Biochemist: The target is a pyocin activator PrtN family protein from Psychrobacter: MTDTNTESILIERYQYNPLIPLKLVADDYLPEIKWETLKERARKQDLPFPVVIGGSKNRSTYHVNVKSLARWIDKVSADADKDHLSMQA

The starting nanobody, numbered sequentially along its chain, is: QVQLVESGGGLVQVGGSLRLSCVVSGSLFDTANVGWYRQAPGKRREMVADIFKSGNTLYAGSVKGRFTISRDNAKKTSYLQMNNVKPEDTGVYYCRLLSWEAYWGQGTQVTVSS

A model of the two together, with the target as the first chain:
């Protein structure tokens, strides 16, 4: 996978961090969703991009891989393969 | 219902300037990211610029310093100011709203002539 236009832009935006705190990503791309709802969806893997969950049960951390974020943006931006990709999940 | 209408495309000389507009119907504009993408013949559609609800902006490296994206939330309009255009800027320019899903305009042709 070598599509880097979107990835290059996002890497610069998020200060070359390969794992971006979910809060920052959501403030940019999903600003209408309350934080508690974002966490619940992340635990269910019910967001448009994968969320990496770490920490303990009572103090979870939530991050988004910048490459995965770029893939989501590119996927929703491409008309040609949208139906094939949506059936995969 | 969301509708996006781009305008302002056309023929522009190398080194010249052009301003594209995207007018959006509906309240989704107020919270969505607004982006401009372009597609040259035989190439994938690529991100050119993006502007968040916060007003923060992103640019592709190839247009940084030459293009400026802006939004006027009262008019539900995004602008792409294209300065110092180059032949490689030729293509169809699309406005896109992104929230959970993407919504696209029909595109406006920009052709850079020598």
């Amino acid at each position: 996978m070598t599509d880097t236009n979107t990835e290059s832009i996002l890497i610069e935006r998020y200060q070359y961090n390969p794992l971006i705190p979910l809060k920052l990503v959501a403030d940019d791309y999903l600003p209408e969703i309350k934080w508690e709802t974002l966490k619940e969806r992340a635990r269910k893997q019910d967001l448009p991009f994968p969320v990496v969950i770490g920490g303990s049960k009572n103090r979870s951390t939530y991050h988004v891989n910048v490459k995965s974020l770029a893939r989501w943006i590119d996927k929703v931006s491409a008309d040609a393969d949208k139906d094939h990709l949506s059936m995969q999940a | 219902q969301v509708q996006l209408v781009e305008s302002g495309g056309g023929l522009v000389q190398v080194g010249g300037s052009l301003r594209l507009s995207c007018v959006v119907s509906g309240s989704l504009f107020d919270t969505a990211n607004v982006g401009w993408y372009r597609q040259a013949p035989g190439k994938r559609r690529e991100m050119v610029a993006d502007i968040f609800k916060s007003g923060n902006t992103l640019y592709a490296g190839s247009v940084k310093g030459r293009f400026t994206i802006s939004r006027d939330n009262a008019k539900k309009t995004s602008y792409l100011q294209m300065n110092n255009v180059k032949p490689e800027d030729t293509g169809v320019y699309y406005c896109r709203l992104l929230s959970w899903e993407a919504y696209w305009g029909q595109g406006t042709q920009v052709t850079v002539s020598s």

Structural biologist: All structures and binding outcomes here are computed predictions, not measurements.

Biochemist: The first trial makes the replacements Asn33→Arg in CDR1 and Leu58→Asp in CDR2. What happens?

Structural biologist: Predicted binding is greatly reduced, so the starting design remains the incumbent. Asn33 lies against target Tyr29, and Leu58 against target Ile9 and Arg13. The variant has no reliable pose; added bulk at 33 or charge beside Ile9 could be responsible.

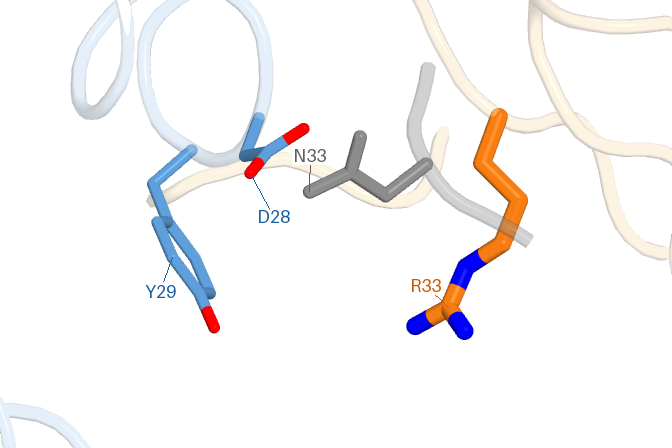
Asn33→Arg near target Asp28 and Tyr29, with the old side chain gray, the new one orange and target residues blue. Dashes in these pictures mark polar contacts in a single prediction; a bond that most other predictions lack is treated as absent in the text.

Biochemist: What about Ser99→Gly and Trp100→Leu in CDR3?

Structural biologist: Predicted binding is essentially unchanged, and the incumbent stays. Either residue at 99 only grazes the target. Leucine keeps tryptophan's contacts with target Leu30 and Ile33 but loses Arg41, Leu47 and Pro48, apparently at little cost here.

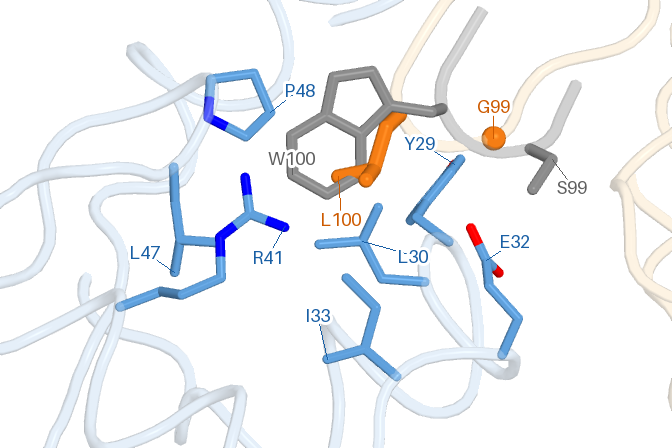
Trp100→Leu and Ser99→Gly near target Leu30, Ile33 and Leu47.

Biochemist: And Phe52→Ala with Leu58→Val in CDR2?

Structural biologist: The modelled interface improves greatly, making this the incumbent. Phe52 touches target Arg13, Asp28 and Tyr29, alanine only Asp28. Val58 keeps target Ile9 and Arg13 and adds Glu12. Binder Asp50 gains a salt bridge and backbone hydrogen bond with Arg13, plus a hydrogen bond to Tyr29. The smaller side chains may give it room.

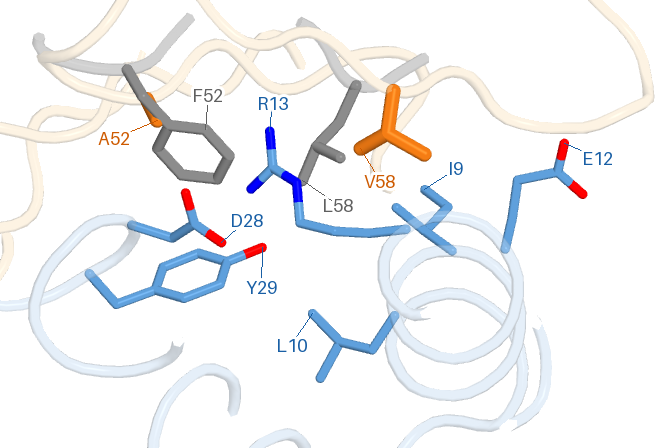
Leu58→Val and Phe52→Ala near target Ile9, Arg13 and Asp28.

Biochemist: How does Asn33→Phe with Val58→Asp fare?

Structural biologist: This is expected to be a much weaker binder, and it is dropped. No dependable pose emerges. Asn33 in the incumbent hydrogen-bonds to the backbone of target Asp28, which a phenyl ring cannot do, while aspartate removes a nonpolar partner for target Ile9. Either could matter.

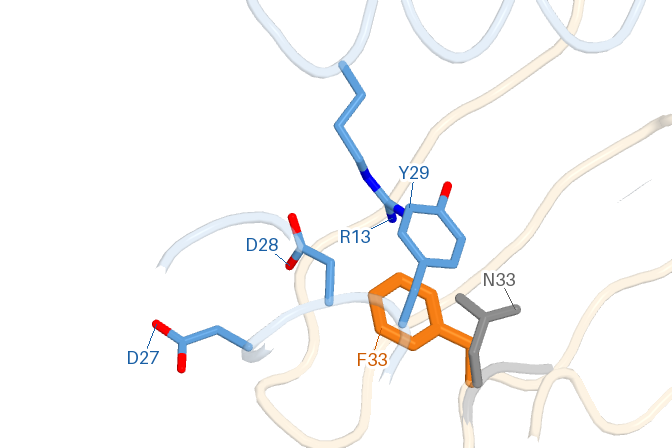
Asn33→Phe, laid onto the earlier design's pose, near target Asp28 and Tyr29.

Biochemist: What do Leu28→Ile and Thr31→Ser do in CDR1?

Structural biologist: The pair is predicted to strengthen binding and joins the incumbent. Neither residue at binder position 28 makes steady contact. Thr31 only brushes target Leu30 and Pro31, whereas serine settles against Pro31. That may help, though an indirect effect of isoleucine remains possible.

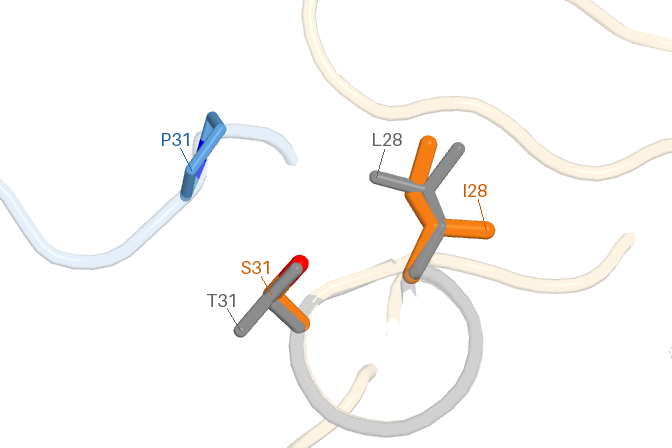
Thr31→Ser and Leu28→Ile, with target Pro31.

Biochemist: Suppose Ala52→Phe and Val58→Leu restore the original CDR2?

Structural biologist: Predicted affinity is far lower, so Ala52 and Val58 stay. Phenylalanine regains target Arg13 and Tyr29, but leucine loses Glu12. Binder Asp50 loses its salt bridge to Arg13 and hydrogen bond to Tyr29, and binder Ser31 leaves target Pro31. The extra bulk seems to displace more valuable polar contacts.

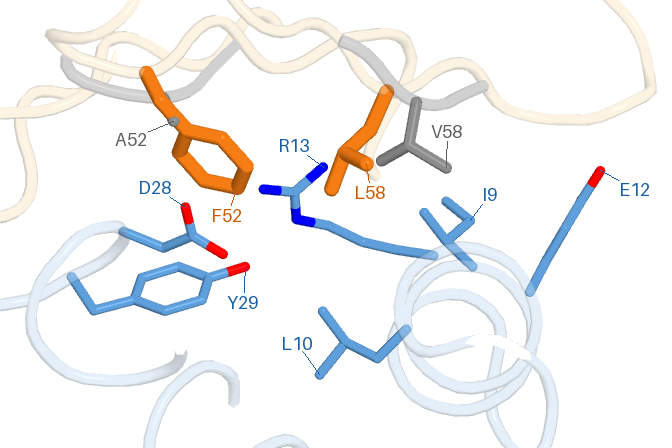
Val58→Leu and Ala52→Phe near target Glu12, Arg13 and Tyr29.

Biochemist: And Val58→Leu alone?

Structural biologist: Again the modelled interface deteriorates sharply, and valine is retained. No convincing pose remains. With just one replacement, this trial shows that position 58 matters in itself. Compact, beta-branched valine probably fits against target Ile9, Glu12 and Arg13 better than the longer leucine.

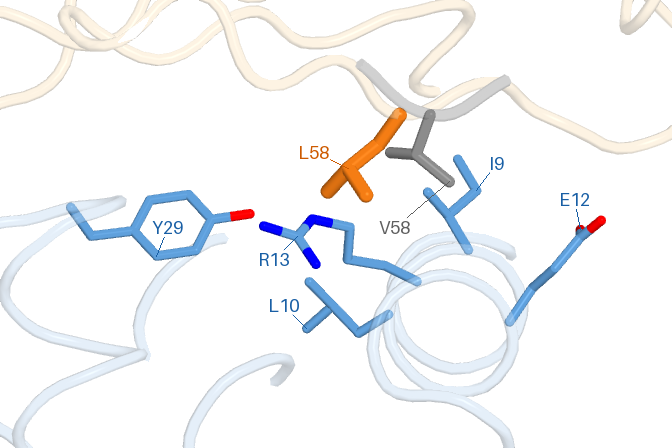
Val58→Leu near target Ile9, Glu12 and Arg13.

Biochemist: What comes of Asn33→Pro with Trp100→Leu?

Structural biologist: Predicted binding is much reduced, and the incumbent stands. The variant cannot be placed reliably. Asn33's contact with target Tyr29 and Trp100's broad patch around target Leu30 are both at stake. Leucine was tolerated earlier in another background, so I suspect proline, which constrains the backbone and lacks asparagine's polar side chain.

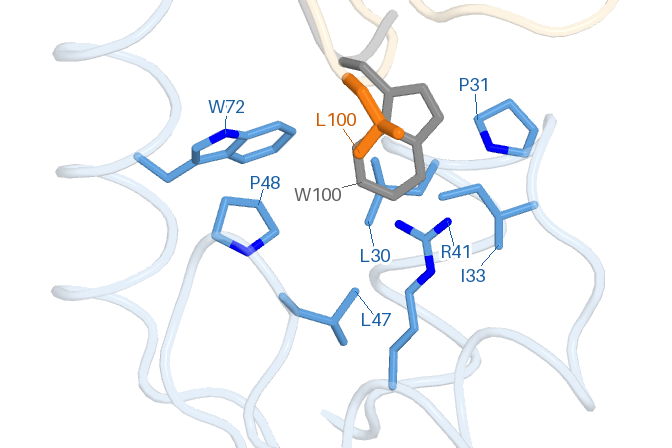
Trp100→Leu near target Leu30, Pro31, Ile33 and Leu47.

Biochemist: How about Ile51→Leu in CDR2 with Ser99→Arg in CDR3?

Structural biologist: Together they are predicted to weaken binding, so neither is kept. Position 51 stays marginal to target Arg13. Arg99 rests on target Pro31, but binder Ser31 loses that contact, Lys53 loses a hydrogen bond to the backbone of target Ala26, and Trp100 leaves target Leu47. New hydrogen bonds from binder Ser54 and Gln106 apparently fail to compensate.

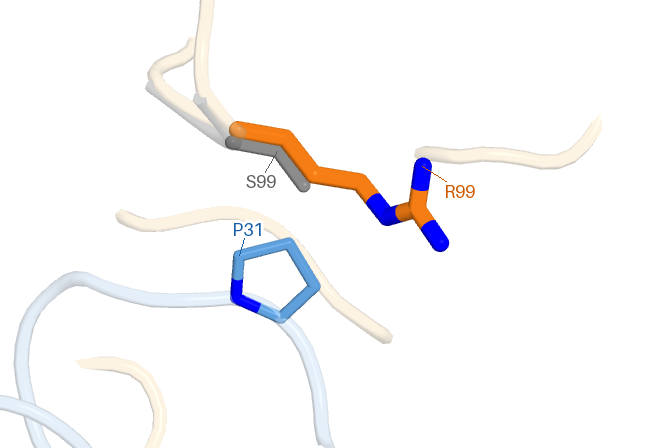
Ser99→Arg beside target Pro31.

Biochemist: Then Asp50→Ser in CDR2 and Ala102→Val in CDR3?

Structural biologist: A much weaker binder is expected, with no trustworthy pose, and the incumbent holds. Serine cannot reproduce Asp50's salt bridge to target Arg13 and may be too short to reach Tyr29. Valine could also crowd target Val76, where Ala102 sits. This trial cannot separate the two.

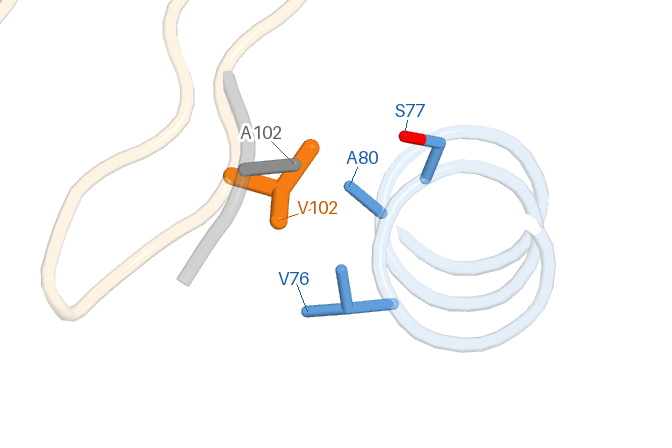
Ala102→Val, laid onto the earlier design's pose, near target Val76, Ser77 and Ala80.

Biochemist: What does Asn56→Arg do in CDR2?

Structural biologist: Predicted affinity is higher, and Arg56 enters the incumbent. Asparagine makes a backbone hydrogen bond with target Arg13. The longer, positive arginine forms a salt bridge with target Asp28 instead, which seems to outweigh having Arg13's like charge nearby.

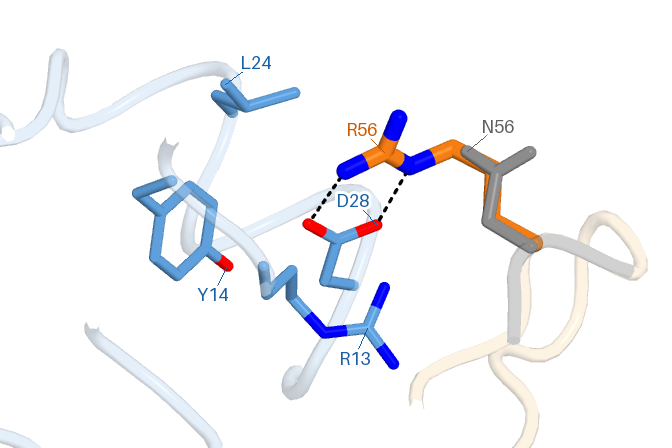
Asn56→Arg near target Arg13 and Asp28.

Biochemist: And Asn33→Ser with Thr57→Leu, in CDR1 and CDR2?

Structural biologist: The modelled interface deteriorates greatly, so both are discarded. Serine still touches target Tyr29 but loses the hydrogen bond to the backbone of target Asp28, perhaps being too short. Position 57 hardly meets the target either way. Despite some gains elsewhere, binder Asp50 packs less against Tyr29, and binder Ala60 leaves target Ile9.

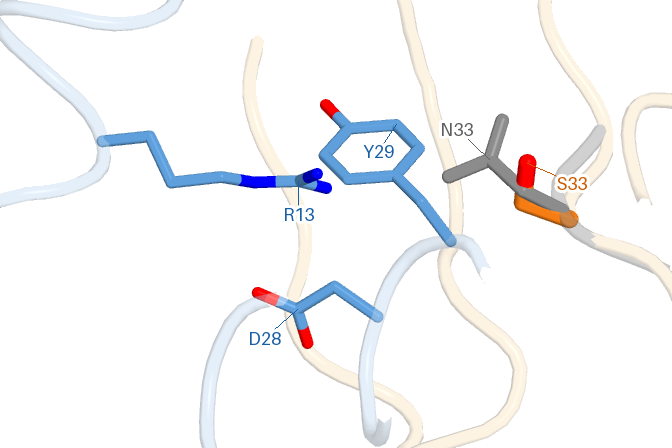
Asn33→Ser near target Asp28 and Tyr29.

Biochemist: What follows from Ala52→Lys with Arg56→Asn?

Structural biologist: Predicted binding is sharply reduced, leaving the incumbent in place. The pose becomes uncertain. Asparagine gives up the salt bridge to target Asp28, but earlier incumbents managed with it, so I suspect lysine is too long for Ala52's place against Asp28, despite its complementary charge.

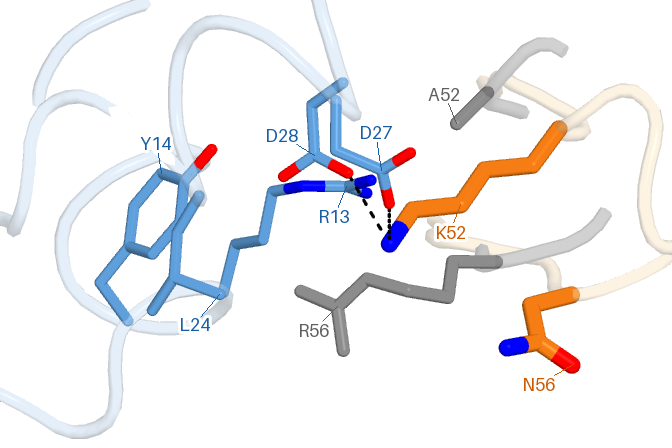
Ala52→Lys and Arg56→Asn near target Arg13, Asp27 and Asp28.

Biochemist: How about Ala52→Phe with Trp100→Leu?

Structural biologist: This combination is predicted to weaken binding greatly and is set aside. Leucine keeps target Leu30 and Pro48 but loses Pro31 and Leu47. Phenylalanine again spreads onto target Arg13 and Tyr29, and binder Asp50 again loses its salt bridge and hydrogen bond to them. That repetition suggests the ring interferes with Asp50.

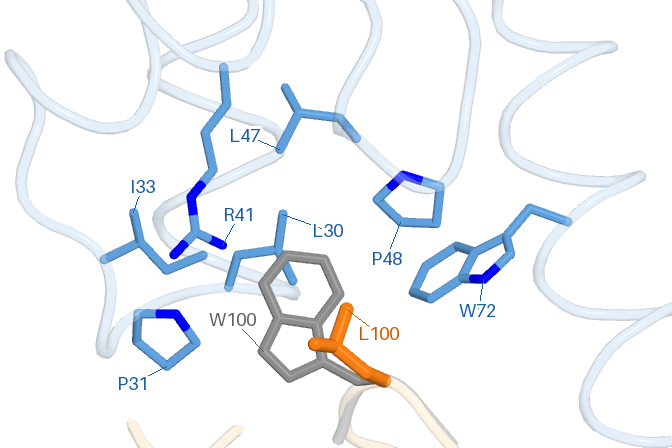
Trp100→Leu near target Leu30, Pro31, Leu47 and Pro48.

Biochemist: And Ser31→Asn with Ala52→Ser?

Structural biologist: Predicted binding is improved, and this becomes the incumbent. Position 31 still rests on target Pro31 and position 52 on target Asp28, while binder Leu98 loses target Ile73. These contacts do not explain the gain, though serine offers a small, polar neighbor for Asp28.

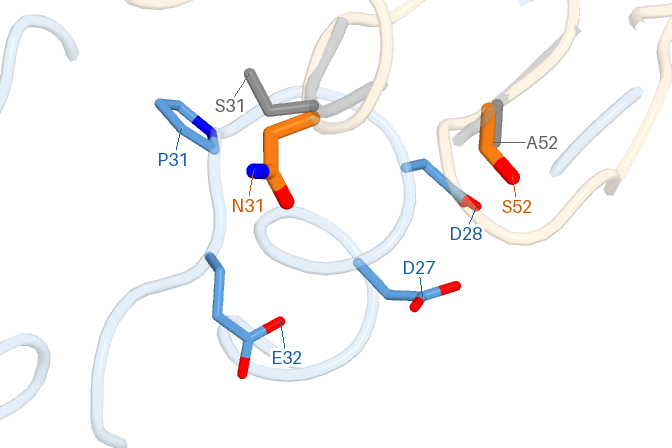
Ser31→Asn and Ala52→Ser near target Asp28 and Pro31.

Biochemist: What about Asn33→Pro with Arg56→Asn?

Structural biologist: Predicted affinity is much lower, and the incumbent is retained. No credible pose is found. The pair removes two side chains that hold target Asp28: Asn33 by a hydrogen bond to its backbone, Arg56 by a salt bridge.

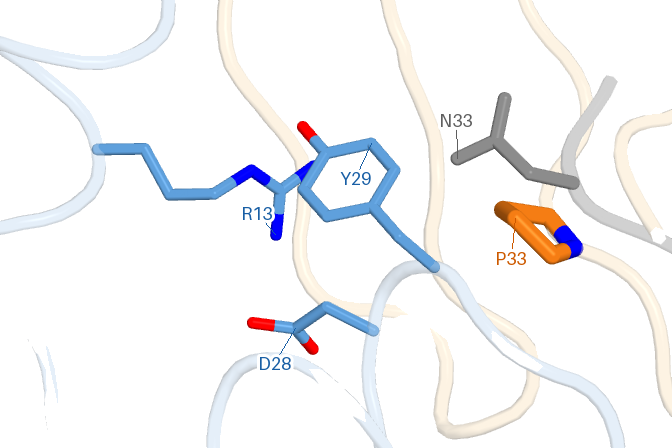
Asn33→Pro near target Asp28 and Tyr29.

Biochemist: Which design is best overall?

Structural biologist: The current incumbent, with Ile28, Asn31, Ser52, Arg56 and Val58, is expected to be a far stronger binder than the start, and its interface is confidently modelled: QVQLVESGGGLVQVGGSLRLSCVVSGSIFDNANVGWYRQAPGKRREMVADISKSGRTVYAGSVKGRFTISRDNAKKTSYLQMNNVKPEDTGVYYCRLLSWEAYWGQGTQVTVSS

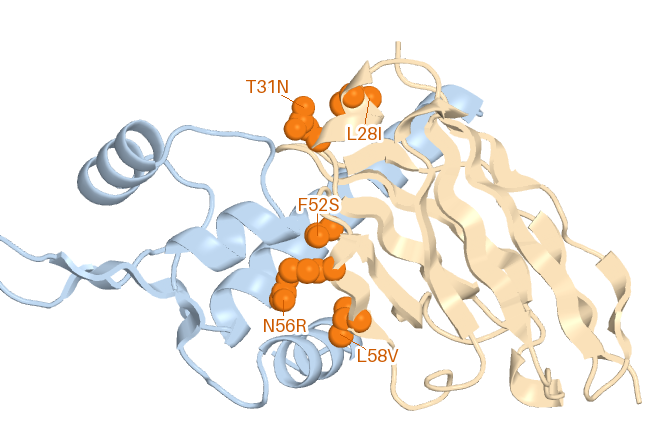
The final complex, with the target pale blue, the binder pale orange and side chains differing from the start as orange spheres.

Biochemist: So what does this target want from a binder?

Structural biologist: The predictions favor a close polar fit around target Arg13, Asp28 and Tyr29. On the binder, that means acidic Asp50 for Arg13 and Tyr29, Arg56 and Asn33 for Asp28, and a small residue such as serine at 52. Position 58 favors compact, nonpolar valine against target Ile9, and asparagine or serine at 31 sits on target Pro31.

Binder Trp100 covers the nonpolar patch of target Leu30, Ile33 and Leu47, although leucine was tolerated once. Binder Lys53 bonds to the target backbone, and framework residues Arg45, Met47, Lys64 and Trp104 extend the interface, but none of these was varied.

The predictions argue against leucine at 58 and, less directly, against aspartate there, bulk at 52, and replacing Asn33 or Asp50, since those replacements only came in pairs.